# Designing a nanobody against a LytTr DNA-binding domain-containing protein

The target is a LytTr DNA-binding domain-containing protein from Sphingobacteriaceae, possibly a single domain of it, and the binder is a 118-residue nanobody.

Target sequence: MKIRKDMNALIIAQEISESRNQETMRGTENHIFIRDTNVIRRLKLDDILFAEAMGDYVKLHTQEKLYAIHTKLKTVEERLPSCSFLRIHRSYIVALNKIDTFQGGSLQIGSRFLPVSDTYKKILNVRMNIL

Starting nanobody: QVKLEESGGGLVQAGGSLRLSCAASGSISSFNTVGWFRQAPGKEREFVADIKIRSGRAYYADSVKGRFTIYRDNYKNTVYLQMNSLKPEDTAVYYCNARDTDLDAAYWGQGTQVTVSS

Structure prediction before any mutation:
């Protein structure tokens, strides 16, 4: 009885480990591809500062330039890794390691100040690793 | 009203395994992200793992990579956290969190205790 339960747990763990490896590799990529007008362009995830919803477009703010892509912020959120990015507002996703300051419900990345909605404040505080 | 119900916690010896479940009262497909956080006594709540519901992509805190696996079961409307090679440091209350981007909403469960003894 207990031996059979242990065997079943082992089989389940092996199946989960295999699935985890595939999903982990997908979630740890260093880049994404975007459709920039007529060009498919590679973007390094580390170059992305924040994403901003604007109508039918999402503006990806990077170190070098701004890219406007025809998609929804929800789709961008699904493609960006949770280890590095967090949605903080209906209109904004930020790179956690690019936040310069956070005060009074607003965070700063470079010269931009972005609102943090009440929905995301608790999660943001957990993810910022504040001393 | 969306309700999240965690289960599967308990007492286990170091090196053992547990599987946590997070069941949603509504369709789990309505969320964009479901995941797990934990809080040990006297410590702040910390991120453990989450999964993007549409793509199935999973992300982990460094402290649990290689030991924990998050996955979903669309049939059972549930997200699981398989915890292997458990350490005393994994002792905490584990909370499910689900986010619905369309409603700009986030939901937390009540928590399930995991205790790992030496």
């Amino acid at each position: 009885m207990k031996i059979r339960k242990d065997m079943n747990a082992l089989i389940i763990a092996q199946e989960i480990s295999e699935s985890r490896n595939q999903e982990t590799m997908r979630g740890t990529e260093n880049h994404i591809f975007i459709r920039d007008t007529n060009v498919i362009r590679r973007l390094k995830l580390d170059d992305i500062l924040f994403a901003e919803a604007m109508g039918d477009y999402v503006k990806l703010h990077t170190q070098e330039k701004l890219y406007a892509i025809h998609t929804k912020l929800k789709t961008v959120e699904e493609r960006l890794p949770s280890c590095s990015f967090l949605r903080i507002h209906r209109s904004y996703i930020v790179a956690l390691n690019k936040i310069d300051t956070f005060q009074g419900g607003s965070l700063q990345i470079g010269s931009r100040f972005l609102p943090v909605s009440d929905t995301y404040k608790k999660i943001l505080n957990v993810r910022m690793n504040i001393l | 009203q969306v309700k999240l119900e965690e289960s599967g916690g308990g007492l286990v010896q170091a090196g053992g395994s547990l599987r946590l479940s997070c069941a949603a009262s509504g369709s789990i497909s309505s969320f964009n992200t479901v995941g797990w956080f934990r809080q040990a006594p006297g410590k702040e709540r910390e991120f453990v793992a989450d999964i993007k519901i549409r793509s199935g992509r999973a992300y982990y805190a460094d402290s649990v990579k290689g030991r924990f696996t998050i996955y979903r079961d669309n049939y059972k409307n549930t997200v699981y956290l398989q915890m292997n090679s458990l350490k005393p440091e994994d002792t905490a209350v584990y909370y499910c969190n689900a986010r619905d981007t369309d409603l700009d909403a986030a939901y937390w469960g009540q928590g399930t205790q995991v205790t790992v003894s030496s």

Numbering runs sequentially along each chain and follows no antibody scheme. All structures and binding changes here come from computation, not measurement.

The site includes a charged helix bearing target Lys74, Glu77, Glu78 and Arg79, a loop with Pro81 and Ser82, a strand with Arg87, and a helical stretch from Thr119 to Arg127. In the starting design, the nanobody's CDR2 loop meets the charged helix and the adjoining loop, its framework covers the later helix, and CDR3 reaches both helices. Each trial makes one or more replacements in the reference, the best design so far.

1. A106V in CDR3 strongly favors predicted binding. Binder Ala106 only grazes target Thr119, whereas valine packs against target Tyr120 and makes a backbone hydrogen bond to Thr119. Binder Asp104 also settles against Tyr120, although binder Thr101 loses its hydrogen bond to target Glu77. The larger nonpolar side chain probably seats the loop better against the aromatic ring. This variant becomes the reference.

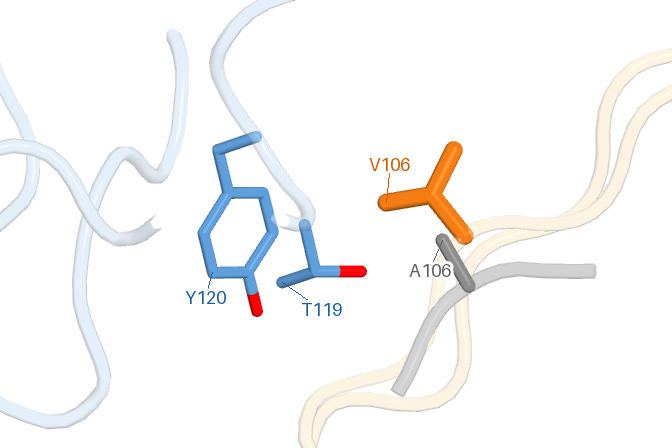
A106V beside target Thr119 and Tyr120, with the old side chain gray, the new one orange and target residues blue. The close-ups each come from a single predicted structure, whose polar contacts are dashed; the text goes by what most predictions agree on, which may be fewer bonds.

2. With T101W in CDR3, modelled binding drops sharply. Binder Thr101 rests on target Arg87, while tryptophan also reaches target Leu73, Lys74, Glu77 and Ile93. New salt bridges form elsewhere, but the Val106 backbone bond to target Thr119 and the Asp104 packing on target Tyr120 disappear. The bulky ring appears to gain its contacts by unseating the rest of CDR3, and threonine stays.

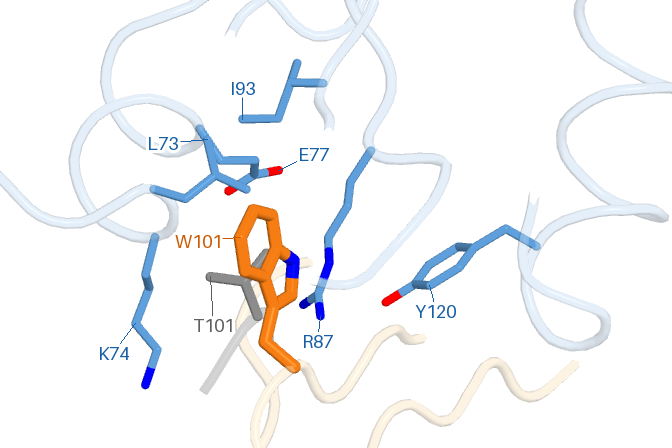
T101W among target Leu73, Lys74, Glu77, Arg87, Ile93 and Tyr120.

3. N97I, placed in the reference's CDR3, shifts predicted binding very unfavorably. Isoleucine packs against target Ile123, which binder Asn97 only brushes. However, the pose moves, binder Arg99 leaves Ile123, and binder Val106 loses its backbone bond to target Thr119. New polar contacts with target Glu77 evidently do not compensate. A good local hydrophobic match can disturb the wider fit, and this one is not kept.

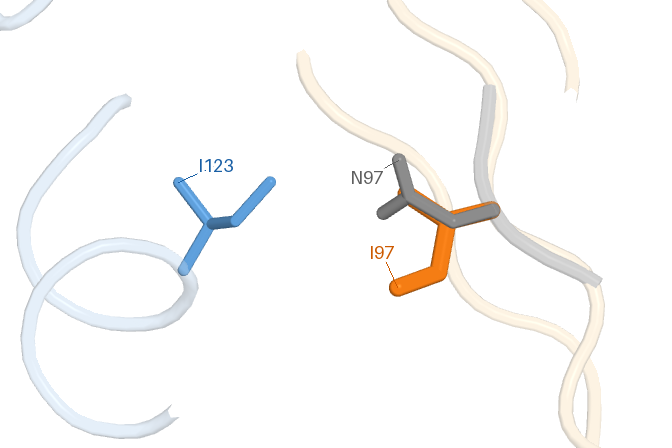
N97I near target Ile123, with the old binder laid onto the new pose.

4. S55F in CDR2 amounts to a predicted setback. Binder Ser55 hydrogen-bonds to target Glu78 through both side chain and backbone. Phenylalanine lies against target Glu78 and Arg79 without those bonds, and the pose shifts. Although binder Arg54 gains a salt bridge to Glu78, binder Val106 again loses its backbone bond. A small polar residue seems to suit this charged surface better, and serine remains.

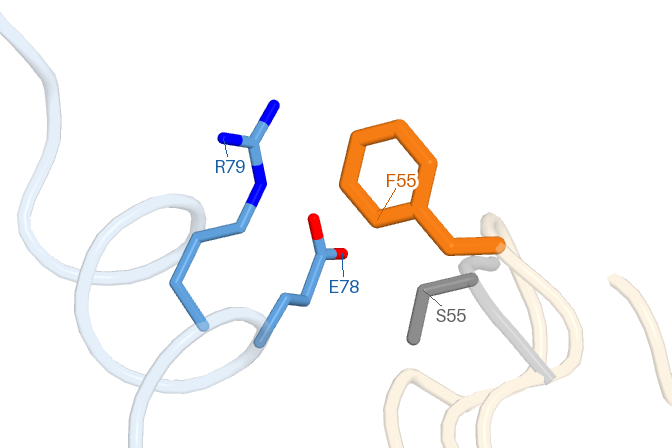
S55F beside target Glu78 and Arg79.

5. D102G in CDR3 disfavors computed binding. Binder Asp102 packs against target Lys74 and forms a salt bridge with it, while glycine makes no lasting contact. Binder Val106 also trades its hydrogen bond to target Thr119 for packing. The cost may come from the missing side chain, a looser backbone or both, so it cannot be assigned to charge alone. Aspartate is retained.

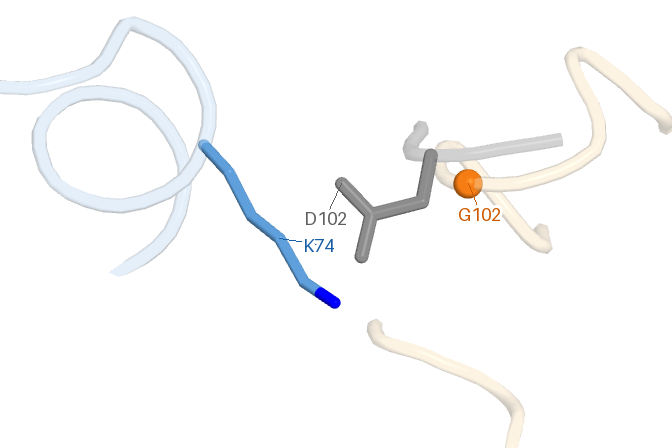
D102G beside target Lys74.

6. With D104N in CDR3, binding falls in the model. Both side chains pack against target Tyr120 and hydrogen-bond to it, and binder Thr101 even regains its bond to target Glu77. The contacts therefore do not explain the loss. One possibility is that negative charge is useful near target Arg87 and Arg90. The reference is unchanged.

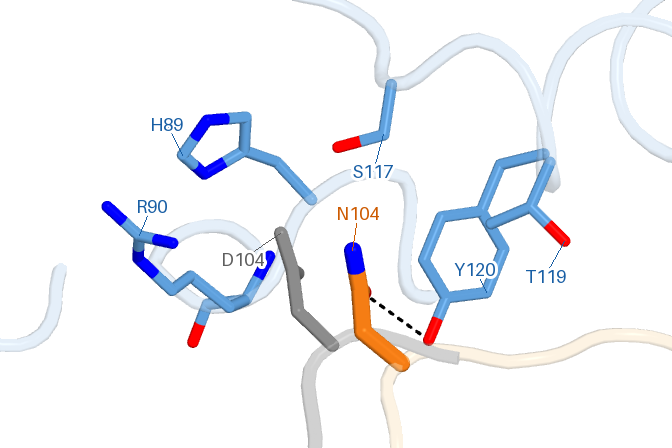
D104N among target His89, Arg90, Ser117, Thr119 and Tyr120.

7. N97D, introduced into the reference, shifts predicted binding unfavorably. Like asparagine, aspartate scarcely meets target Ile123, but the pose changes and binder Asp104 gives up packing on target Tyr120 while gaining a hydrogen bond to target Ser117. A charge may be poorly accommodated beside the nonpolar Ile123. Since isoleucine also moves the pose, Asn97 may help position the loop, and it stays.

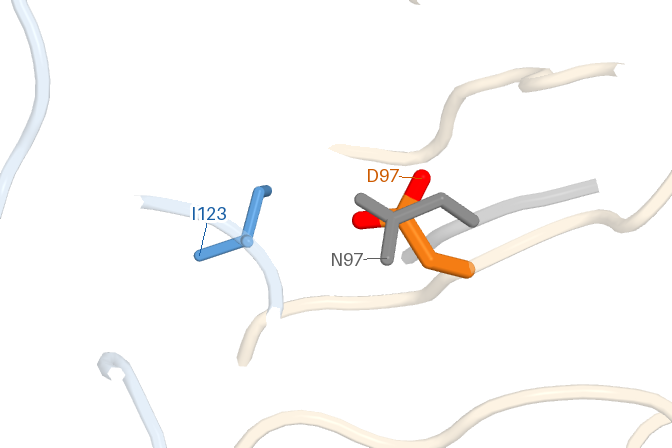
N97D near target Ile123.

8. The computed result for T101H is a setback. Histidine keeps threonine's packing on target Arg87 and adds a hydrogen bond to target Glu77, so the contacts alone do not account for the decline. Taken with tryptophan, it suggests that a ring is too bulky here. The replacement is dropped.

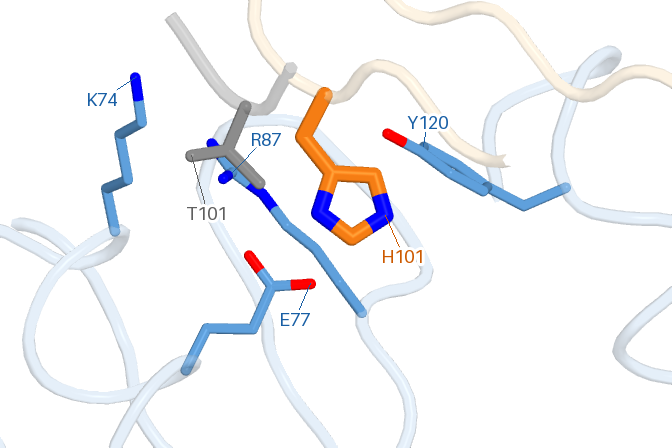
T101H among target Lys74, Glu77, Arg87 and Tyr120.

9. T101S, at the same CDR3 position, favors predicted binding. Serine preserves the packing on target Arg87 and hydrogen-bonds to both Arg87 and target Glu77, while binder Asp104 gains contact with target Arg90. Removing threonine's methyl group probably lets the hydroxyl reach these partners without the bulk of a ring. The new reference carries A106V and T101S.

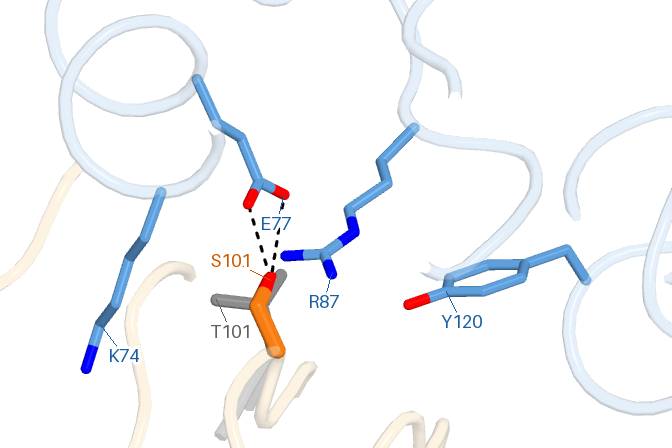
T101S among target Lys74, Glu77, Arg87 and Tyr120.

10. With A58L in CDR2 and N97T and D104G in CDR3, modelled binding drops steeply. In the reference, binder Ala58 has no stable target contact, Asn97 lightly touches target Ile123, and Asp104 engages target Arg90 and Tyr120. The variant cannot be placed reliably on the target, so its contacts are unknown. Losing Asp104 is a plausible cause, but the replacements are not separated, and none is kept.

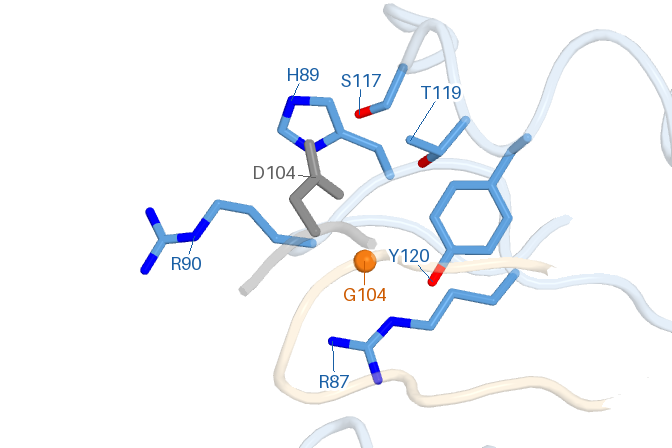
D104G among target Arg87, His89, Arg90, Ser117, Thr119 and Tyr120.

11. R54K, placed in CDR2, leaves predicted binding about where it was. Arginine and lysine each make only glancing contact with target Glu78. Exchanging one long, positive side chain for another apparently matters little at so peripheral a position, and the reference stands.

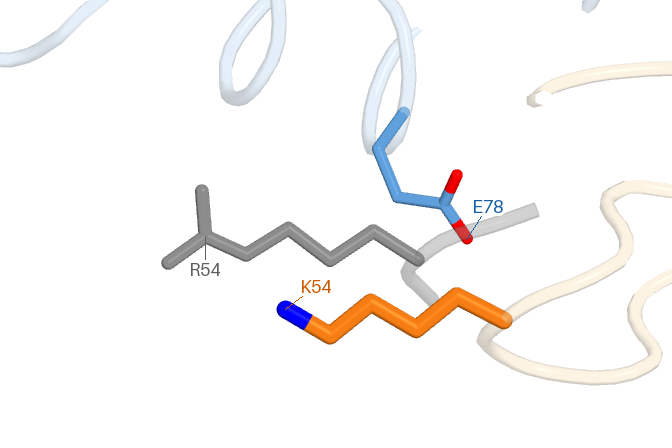
R54K near target Glu78.

12. D50Q in CDR2 is a large predicted setback. Binder Asp50 hydrogen-bonds to target Ser82, and with glutamine the model finds no dependable binding arrangement. Glutamine can also form hydrogen bonds, so aspartate's shorter reach or its charge may be what matters. Aspartate stays.

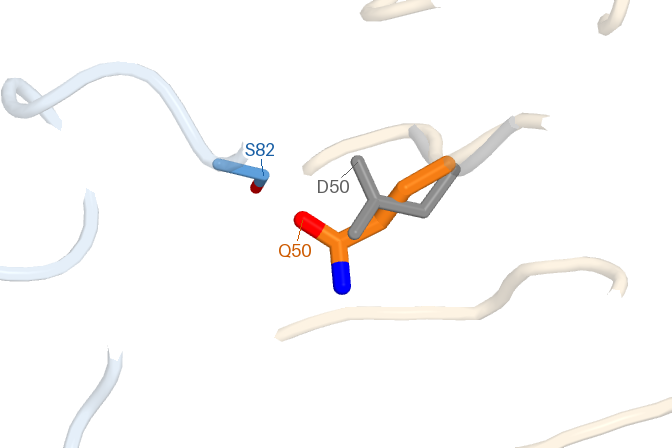
D50Q near target Ser82, with the variant laid onto the earlier design's pose.

13. D104E in CDR3 has an essentially neutral influence on computed binding. Glutamate keeps the packing on target Arg90 and Tyr120, but exchanges the hydrogen bond to Tyr120 for bonds to target Ser117 and, through the backbone, Thr119. Binder Ser101 loses its bond to target Arg87. Compared with the asparagine result, this suggests that charge matters more here than exact length. The reference keeps Asp104.

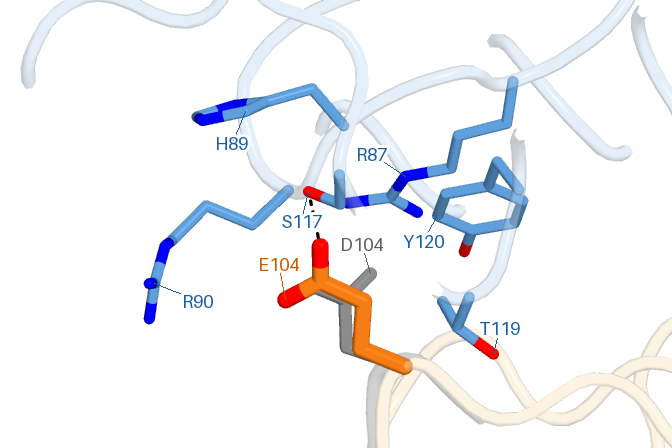
D104E among target Arg87, His89, Arg90, Ser117, Thr119 and Tyr120.

14. With I28L in CDR1, R54K in CDR2 and L103G in CDR3, binding rises in the model. Binder position 28 still has no steady contact, and position 54 still skims target Glu78. Gly103 lightly meets target Arg87, His89, Arg90 and Tyr120, where leucine had no regular partner. In the shifted pose, binder Asp104 forms a salt bridge with target Arg90, Asp102 makes a backbone bond to target Arg87, and Asn32 packs against target Glu77. Binder Ser101 loses its contacts with Glu77 and Arg87. Glycine may let CDR3 settle differently, but it is not tested alone. All three replacements enter the reference.

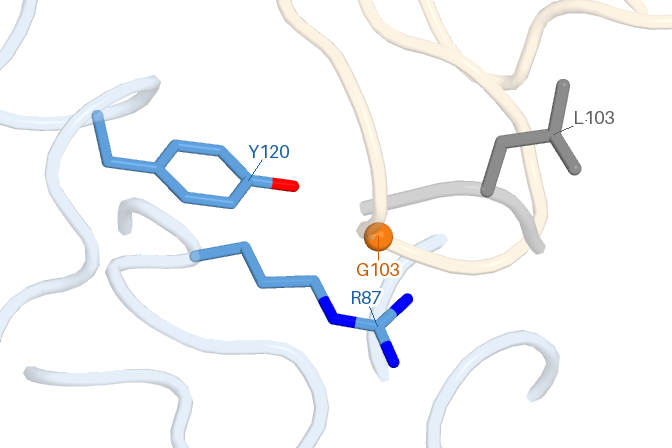
L103G near target Arg87 and Tyr120, with the old binder laid onto the new pose.

15. D102N, made in this reference, leaves predicted binding roughly unchanged. Asparagine loses the salt bridge to target Lys74 but preserves the backbone bond to target Arg87. In this pose the charge seems dispensable, and the backbone contact may count for more. The replacement is not carried forward.

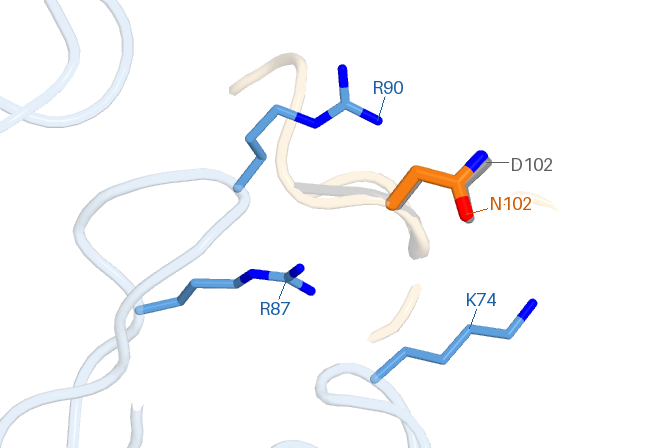
D102N among target Lys74, Arg87 and Arg90.

16. S55N in CDR2 is a neutral change in the model. Serine's hydrogen bonds to target Glu78 give way to a faint contact. As the pose shifts, however, binder Asn32 bonds to target Glu77 and the backbone of target Lys74, and binder Lys54 packs against Glu78. These gains may offset the loss. The reference retains serine.

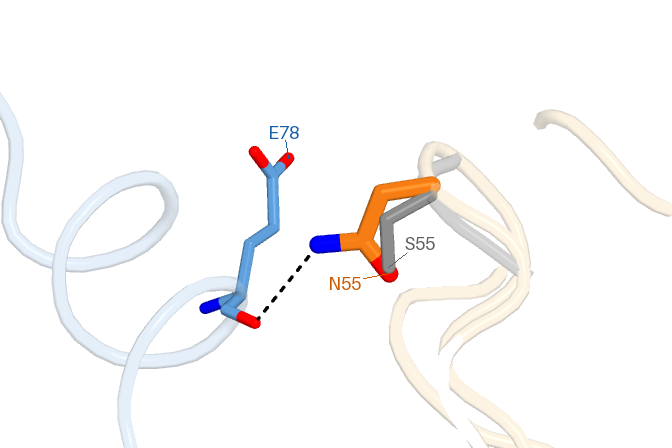
S55N near target Glu78, with the old binder laid onto the new pose.

17. R57Q in CDR2, together with G103R and A105V in CDR3, disfavors predicted binding. Gln57 removes a positive charge from beside target Arg79 and grazes target Glu23, Thr24 and Arg26. Arg103 loses glycine's light contacts, while Val105, like alanine, hardly meets target Thr119. The pose moves: binder Ser101 regains contacts, but Asp102 loses its backbone bond to target Arg87 and Asn32 leaves target Glu77. This partial reversal of trial 14 is consistent with a role for Gly103, without isolating it. None of the three is adopted.

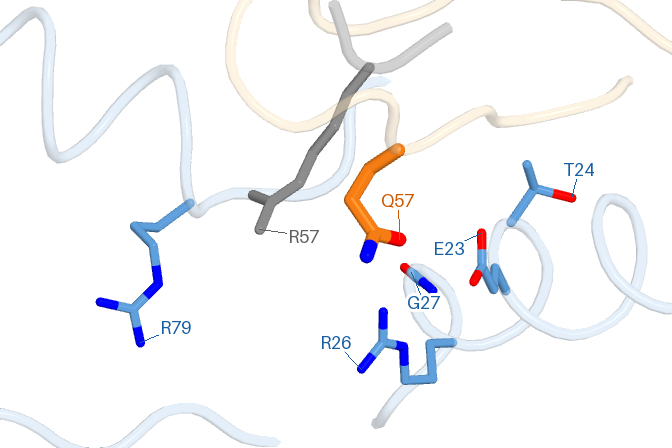
R57Q among target Glu23, Thr24, Arg26, Gly27 and Arg79.

18. With Y59L in CDR2, computed binding falls sharply. Binder Tyr59 lies against target Thr28 and Pro81, whereas the leucine variant has no trustworthy pose. Aromatic rings often stack well on proline, and a smaller, branched side chain probably cannot supply the same flat surface. Tyrosine is retained.

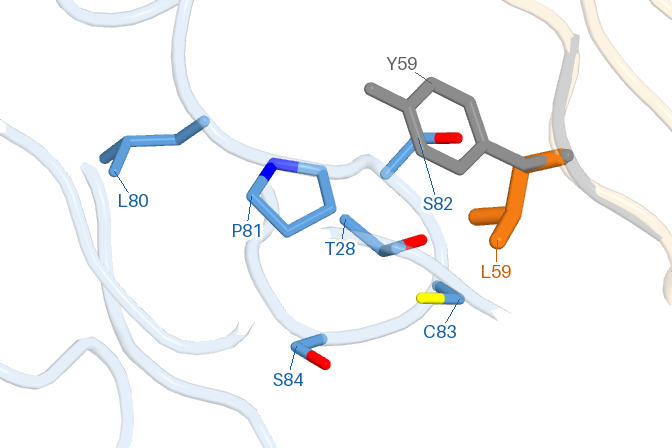
Y59L near target Thr28, Pro81 and Ser82, with the variant laid onto the earlier design's pose.

The best design overall comes from trial 14 and carries I28L, R54K, T101S, L103G and A106V. It is predicted to bind far better than the starting nanobody, and its interface is modelled with confidence.

Final nanobody: QVKLEESGGGLVQAGGSLRLSCAASGSLSSFNTVGWFRQAPGKEREFVADIKIKSGRAYYADSVKGRFTIYRDNYKNTVYLQMNSLKPEDTAVYYCNARDSDGDAVYWGQGTQVTVSS

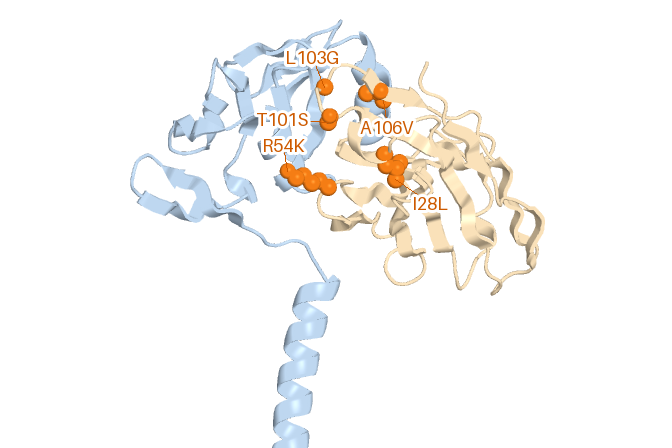
The final complex, with the target pale blue, the binder pale orange and the side chains that differ from the start as orange spheres.

Against this target, the predictions favor a CDR3 that fits closely against target Arg87, Arg90, Thr119 and Tyr120. That means valine at binder position 106, an acidic residue at 104, a small serine at 101 and asparagine at 97. Glycine at 103 belongs to the favored combination, though its own contribution is uncertain, and position 102 accepts aspartate or asparagine. In CDR2 they favor Asp50 facing target Ser82, the ring of Tyr59 on target Pro81, and a small polar residue at 55 near target Glu78, with either arginine or lysine at 54. Framework Phe37, Arg45, Phe47 and Trp108 cover the target helix from Lys122 to Arg127, but no trial varies them.

The predictions disfavor rings at binder positions 55 and 101, glycine at 102, isoleucine or aspartate at 97, leucine at 59, and neutral amides in place of the acids at 50 and 104. They also suggest that an added contact is worth little if it unseats the rest of the loop.